The target is a SUKH-4 family immunity protein from Streptomyces, possibly a single domain of it. Its binding site is a largely acidic surface of helices and loops that also holds a tyrosine and two methionines.

Target sequence: MRELRFSVTHDELVAVFGAGRVSRSDRREAEVLGLSGPTLEFLCTVGLPSMPKAEIAAPGGDCLLWGMDEPREKGQGRSGETWNWVVLGNMPGSTLFLDPATGTVHSSYGDPSDPGQRIALHSDVSSLAYTVHAVKKALPGIAAAATYEQREEMTEEIRRYIDERDPLVFAYEDSEWAGAFDEIAMGMWT

Starting minibinder, 65 residues: MTQEEKNERARQQAIAVGKAVEAVLGVRVVQEKFINKRGKVIFLLSFFDKQGRKWLILFSAPLNQ

In silico complex, binder last:
Amino acid sequence: MRELRFSVTHDELVAVFGAGRVSRSDRREAEVLGLSGPTLEFLCTVGLPSMPKAEIAAPGGDCLLWGMDEPREKGQGRSGETWNWVVLGNMPGSTLFLDPATGTVHSSYGDPSDPGQRIALHSDVSSLAYTVHAVKKALPGIAAAATYEQREEMTEEIRRYIDERDPLVFAYEDSEWAGAFDEIAMGMWT
Amino acid sequence: MTQEEKNERARQQAIAVGKAVEAVLGVRVVQEKFINKRGKVIFLLSFFDKQGRKWLILFSAPLNQ
Repeated sequence: MRELRFSVTHDELVAVFGAGRVSRSDRREAEVLGLSGPTLEFLCTVGLPSMPKAEIAAPGGDCLLWGMDEPREKGQGRSGETWNWVVLGNMPGSTLFLDPATGTVHSSYGDPSDPGQRIALHSDVSSLAYTVHAVKKALPGIAAAATYEQREEMTEEIRRYIDERDPLVFAYEDSEWAGAFDEIAMGMWT
Repeated sequence: MTQEEKNERARQQAIAVGKAVEAVLGVRVVQEKFINKRGKVIFLLSFFDKQGRKWLILFSAPLNQ
């Protein structure tokens, strides 16, 4: 069982996203999906940023990730090595999947059984939660920056901190985060 | 394909989209070039619509190893 790469807490997520935007998993439901160990514990005690089912949030700049309150993706034609992967939520343009066997997080534009449609994105769920948290926390300061160089410095500091602790996040140039950090430096998320 | 060739393709895509936006929307499009700290070349298009809202479109090529 691998130790998690980051130590973000439920309270830290709530301070940034608000209590209604942080969802913790029901332990029994998560166990039925095959989750165990540090992954299960993180999802049940810390959680992920999410959109409550009763709220249809505007997708513009605030919707970084949907949490585990989405319906489970069982039997939707997934096969091969990804047959038991769990939907965690979405980013703009992709769906996030959790591999229960390894605890890794992948992004995919379609069926994750197609390797050409997916990218390994985070080594574990703590890496995902920290990255979303760090970006959301930084956006107001980045929006206030006067120049591209100031925004780039701020985004590069965050990127470096994450990359040092979870090299998967920026390992691929077409990862969701590689693109997102370029956009943030350009001021596109503000 | 070399990094220079990839960057030139991205530049031409930005020009083509910029011209299309100018033609369809009747606005002036500004194109800017940035090179980030990792050496990635980024082309940014910007324009204002009739309501005064600013629009941004980003073009870049993946870095070679």

All structures and changes in binding described here came from computation, not measurement.

In the starting model, the binder's strands laid Phe34, Ile42, Leu44, Leu56 and Leu58 across target Tyr148, Asp182, Glu183, Met186 and Met188. The backbone of binder Lys37 hydrogen-bonded to target Glu152. Binder Arg38 and Lys40 formed salt bridges with target Glu156 and Glu173, respectively, and both also paired with Asp182.

## Variant 1: F34I+K37I+I42K

F34I+K37I+I42K came out far behind the start in the prediction. It replaced the ring against target Tyr148 and Met186, the loop lysine beside Glu152 and the isoleucine over Asp182 and Met186. No reliable complex emerged, so the new contacts and each mutation's share of the loss were unknown.

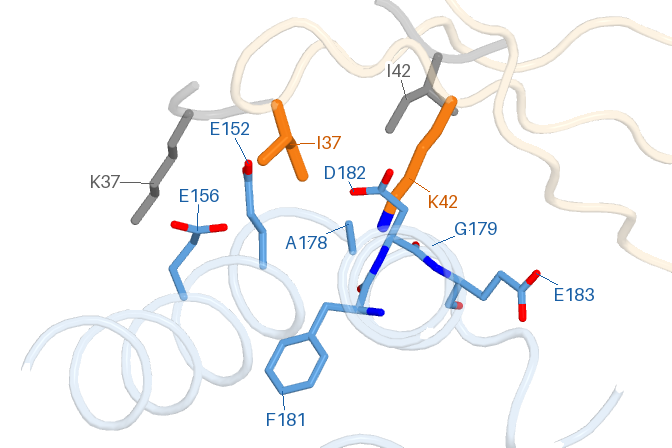
K37I and I42K laid onto the starting pose near target Glu152, Glu156 and Asp182, with old side chains gray, new ones orange and target residues blue. Here and below, any dashes link polar atoms that lie close in one sampled model; the text counts only contacts that most of the models share.

## Variant 2: N36D+I42Y+L63F

N36D+I42Y+L63F was predicted to bind worse than the start. Binder Asn36 had only grazed target Tyr148, Glu152 and Asp182, and an aspartate there may have been repelled by the two acids. With the binder's placement uncertain, the bulkier Tyr42 and Phe63 remained possible causes too.

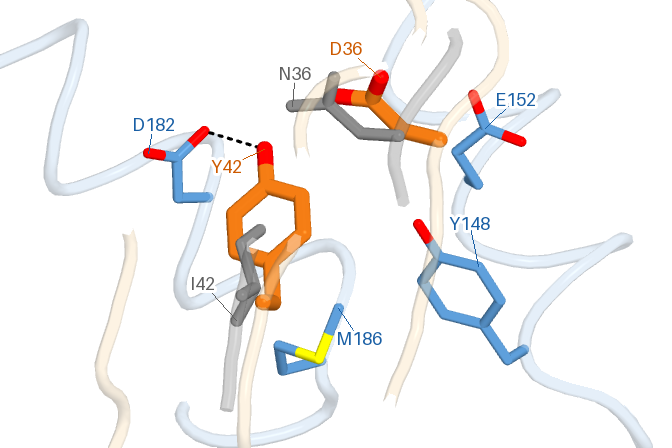
I42Y and N36D with target Tyr148, Glu152, Asp182 and Met186.

## Variant 3: I42K+L58K

I42K+L58K was predicted to improve binding greatly and became the running best. On the second strand, Lys42 kept the packing against target Asp182 and Met186, adding a salt bridge to Asp182 and a hydrogen bond to Tyr148. On the third, Lys58 still lay against both target methionines and now paired with Glu183. Binder Asn36 gained a hydrogen bond to target Asp182, while binder Arg38 lost its bridge there.

Lysine plausibly suited this mixed surface because its hydrocarbon stem can pack while its charged tip reaches an acid. Neither mutation was tested alone.

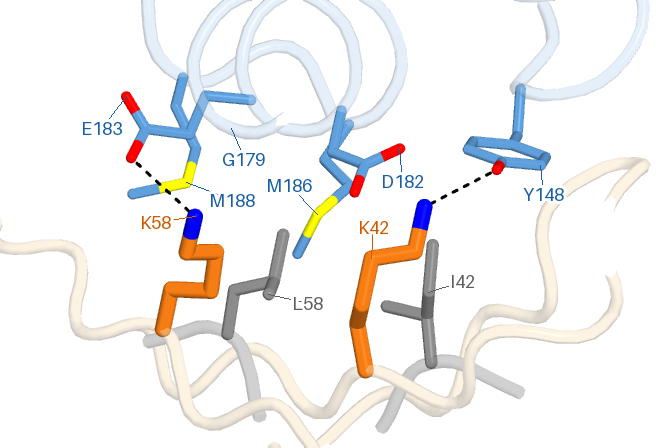
L58K and I42K with target Tyr148, Asp182, Glu183, Met186 and Met188.

## Variant 4: A10V+Q31M+K42F

A10V+Q31M+K42F came out ahead of variant 3 in the prediction and was carried forward, along with Lys58, as the running best. Phe42 gave up the lysine's salt bridge and hydrogen bond but stayed against target Asp182 and Met186. The backbone of binder Leu63 gained a hydrogen bond to target Glu173, and binder Leu44 lost contact with Met186.

A ring may have suited the neighboring methionine better than a charge did. Binder positions 10 and 31 made no lasting target contact, though their mutations could have acted through the fold.

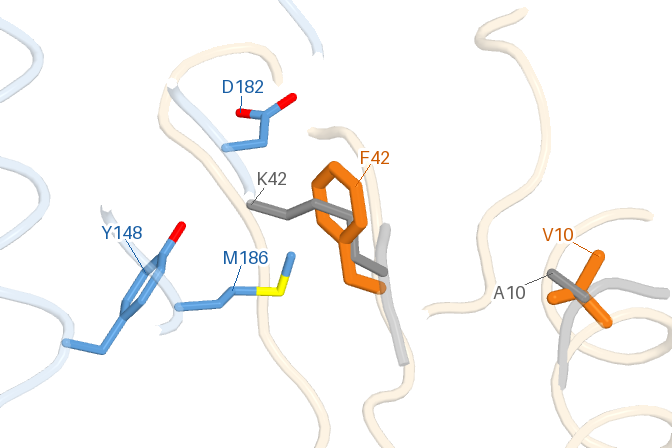
K42F and A10V, shown with target Tyr148, Asp182 and Met186.

## Variant 5: F42R+L63F

F42R+L63F was predicted to impair binding relative to variant 4. Arg42 restored the polar bonds to target Tyr148 and Asp182, hinting again that these were worth less than nonpolar packing. However, binder Phe63 and Lys40 also shifted their polar contacts from target Glu173 to Asp174, so the arginine could not be singled out.

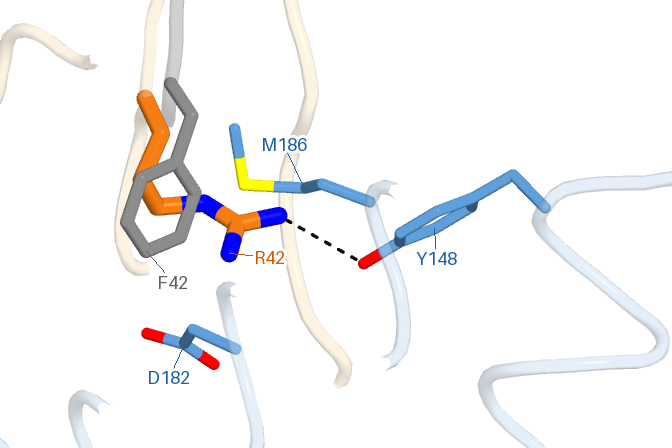
F42R with target Tyr148, Asp182 and Met186.

## Variant 6: R38L+K40S+K58Y

The prediction put R38L+K40S+K58Y far behind the running best. The replaced residues had formed salt bridges with target Glu156, Glu173 and Glu183, respectively. The variant could not be placed with confidence, but removing so much positive charge opposite an acidic site was a likely cause.

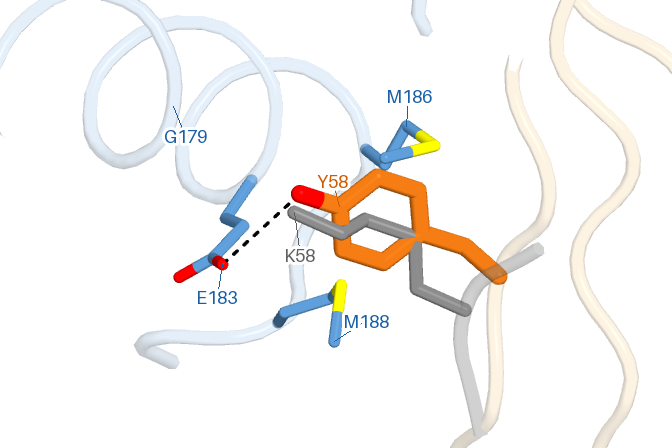
K58Y with target Glu183, Met186 and Met188.

## Variant 7: K40F+P62D

With K40F+P62D, the design was predicted to bind far worse. Neither new residue kept a steady hold on the target, and target Glu173 lost both its salt bridge to binder Lys40 and its hydrogen bond to the Leu63 backbone. Removing a positive charge and adding a negative one nearby probably disfavored that region, and losing proline may also have loosened the binder's loop.

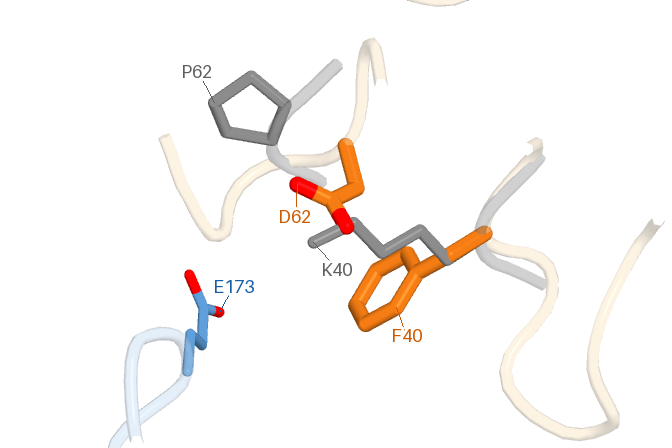
K40F and P62D with target Glu173.

## Variant 8: A23E+F42L

A23E+F42L came out about level with the running best in the prediction and was not kept. Leu42 covered target Asp182 and Met186 as phenylalanine had, while position 23 in the binder's helix stayed out of the interface. This suggested that a nonpolar side chain at 42 did not have to be aromatic.

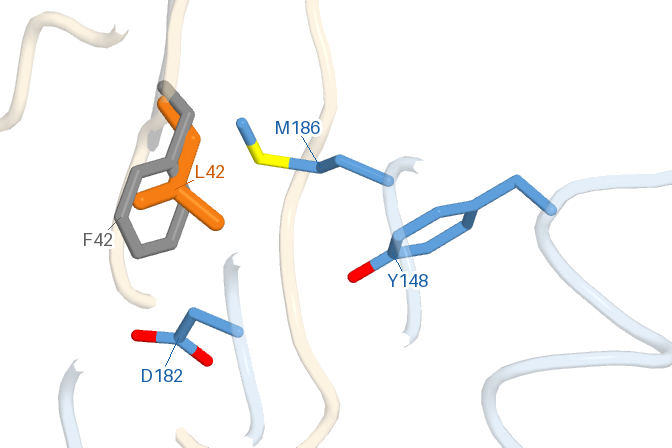
F42L with target Tyr148, Asp182 and Met186.

## Variant 9: N36D+R38H+K40R

N36D+R38H+K40R was predicted to impair binding severely. No dependable pose was available, leaving only the old contacts as a guide. Asp36 put an acid where asparagine had hydrogen-bonded to target Asp182, and the shorter, mostly neutral His38 was unlikely to preserve the bridge to target Glu156. K40R conserved the charge, but its own effect could not be separated.

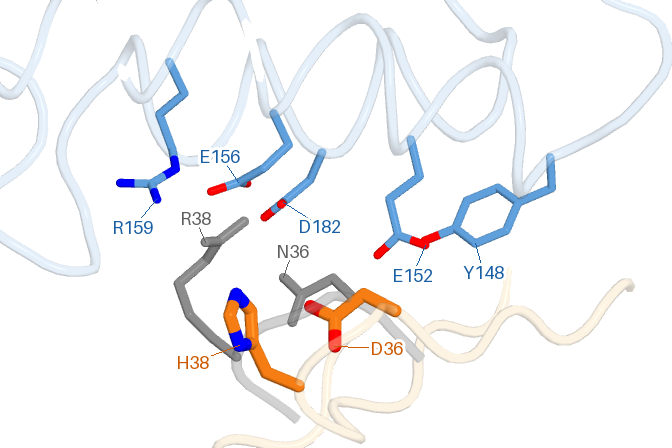
N36D and R38H with target Glu152, Glu156, Arg159 and Asp182.

## Variant 10: K37E+L44Y+P62K

K37E+L44Y+P62K fell far behind the running best in the prediction. Binder Lys37 had rested against target Glu152 and Glu156, where a glutamate would be expected to meet repulsion. Tyr44 added bulk where leucine had met target Met188, and Lys62 replaced a proline at the interface's edge. The modelled complex was too uncertain to distinguish these effects.

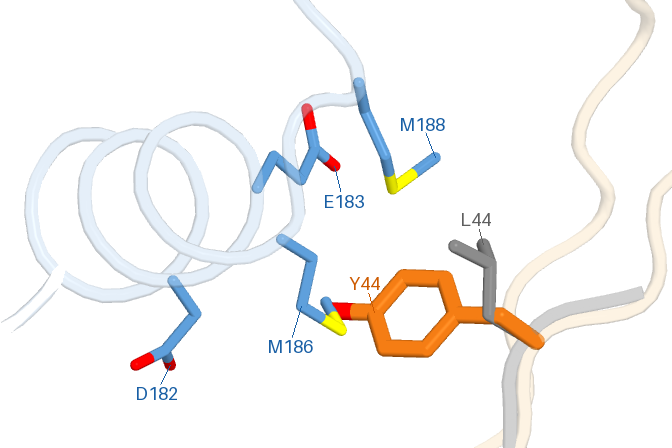
L44Y laid onto the earlier design's pose, with target Asp182, Glu183, Met186 and Met188.

## Variant 11: R38H+F42R+L63M

R38H+F42R+L63M was predicted to bind much worse than the running best. His38 only brushed target Glu156, losing the salt bridge, and Met63 lost the backbone hydrogen bond to target Glu173. Arg42 made the same contacts as in variant 5. The larger drop here may therefore have reflected the weakened contacts of the two binder loops.

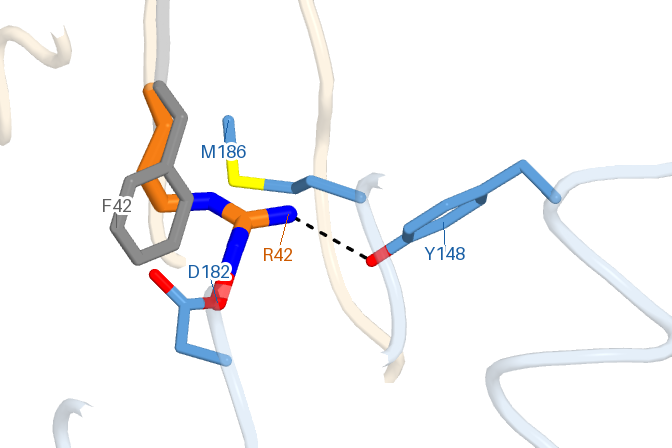
F42R with target Tyr148, Asp182 and Met186.

## Variant 12: R53L+K58H

R53L+K58H left predicted binding about unchanged, and variant 4 remained the running best. His58 exchanged the salt bridge with target Glu183 for a hydrogen bond and still packed against Met186 and Met188. Leu53 lost only a glancing contact with target Pro59. A full charge at binder position 58 thus seemed dispensable when packing and a polar bond remained.

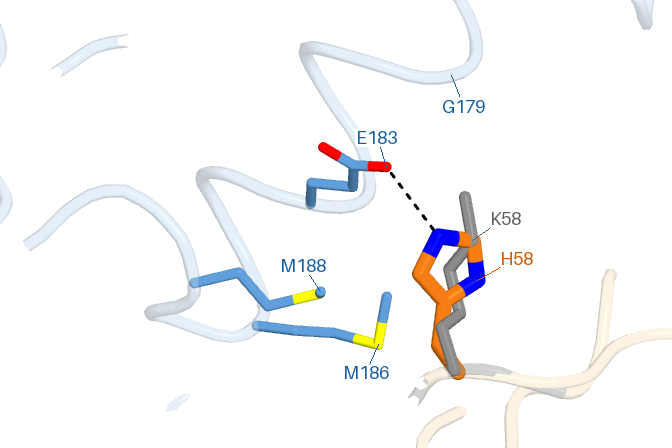
K58H with target Glu183, Met186 and Met188.

## Variant 13: F34P+K37D+K40G

In the prediction, F34P+K37D+K40G came out far behind. It removed the ring against target Tyr148 and Met186, reversed the charge beside Glu152 and Glu156, and deleted the side chain that paired with Glu173. Proline and glycine also tend to destabilize strands, so the binder's sheet may have suffered, although there was no trustworthy pose to inspect.

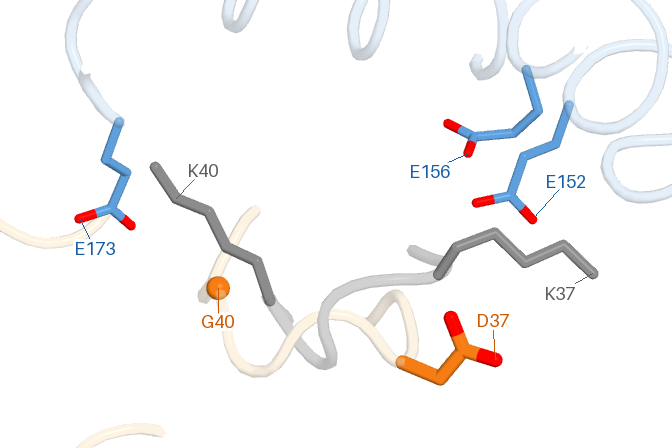
K37D and K40G laid onto the earlier design's pose, with target Glu152, Glu156 and Glu173.

## Variant 14: F34Y+R53W

F34Y+R53W was predicted to bind about as well as the running best and was not carried forward. Tyr34 preserved the ring's contacts with target Tyr148 and Met186, so its hydroxyl appeared to be tolerated. Trp53 settled against target Pro59, which arginine had scarcely reached, without an evident net benefit.

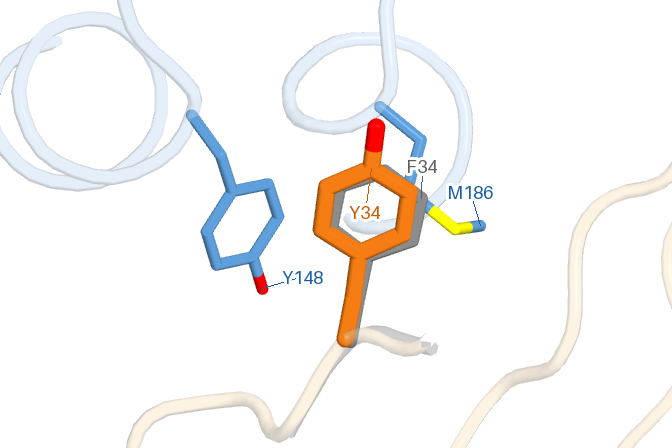
F34Y with target Tyr148 and Met186.

## Variant 15: I35V+R38N+K58W

I35V+R38N+K58W was predicted to impair binding greatly. Val35 remained peripheral, and Trp58, like His58, packed against the target methionines and hydrogen-bonded to Glu183. Asn38, however, lost the arginine's contacts with target Glu156 and Arg159. The missing bridge to Glu156 was the likeliest explanation, though a cost from tryptophan's bulk was not excluded.

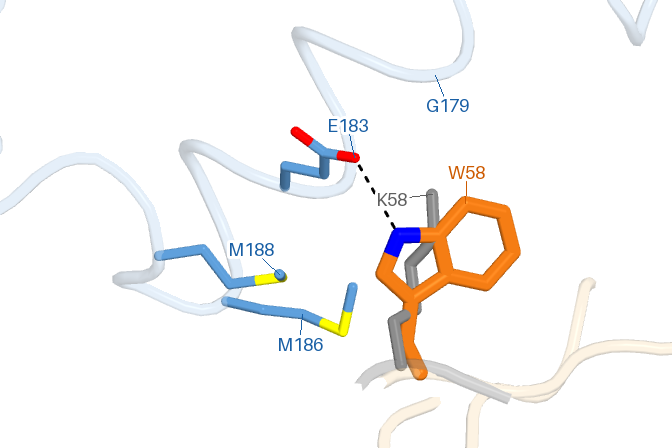
K58W with target Glu183, Met186 and Met188.

## The final design and the target's preferences

Variant 4 was the best overall. It carried A10V+Q31M+I42F+L58K relative to the start, was predicted to bind far better, and had a confidently modelled interface.

Final sequence: MTQEEKNERVRQQAIAVGKAVEAVLGVRVVMEKFINKRGKVFFLLSFFDKQGRKWLIKFSAPLNQ

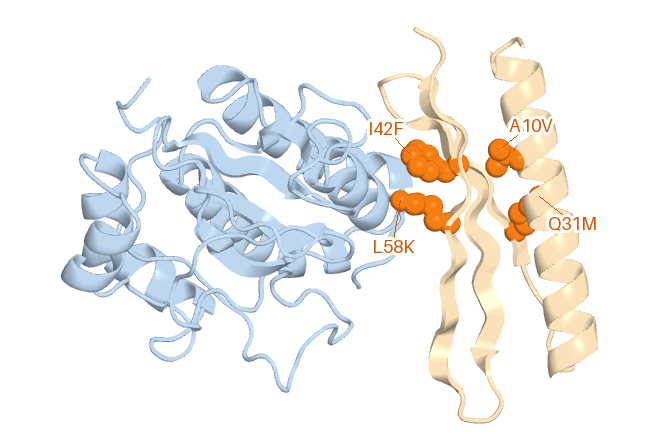
The final complex, with the target pale blue, the binder pale orange and side chains that differ from the start as orange spheres.

The predictions favored a nonpolar strand face over target Tyr148, Met186 and Met188. On the binder, that meant an aromatic ring at 34, phenylalanine or leucine at 42, and leucines retained at 44 and 56. Position 58 suited lysine or histidine, which could both pack against the methionines and bond to target Glu183.

Around that face, they favored partners for the target's acids: binder Asn36 for Asp182, Lys37 beside Glu152, Arg38 for Glu156, and Lys40 with the Leu63 backbone for Glu173. Every variant that replaced Arg38 or Lys40 came out far behind, though always with other mutations present. With the same caveat, the predictions argued against acids at binder positions 36, 37 and 62, loss of the ring at 34, and arginine in place of a nonpolar residue at 42.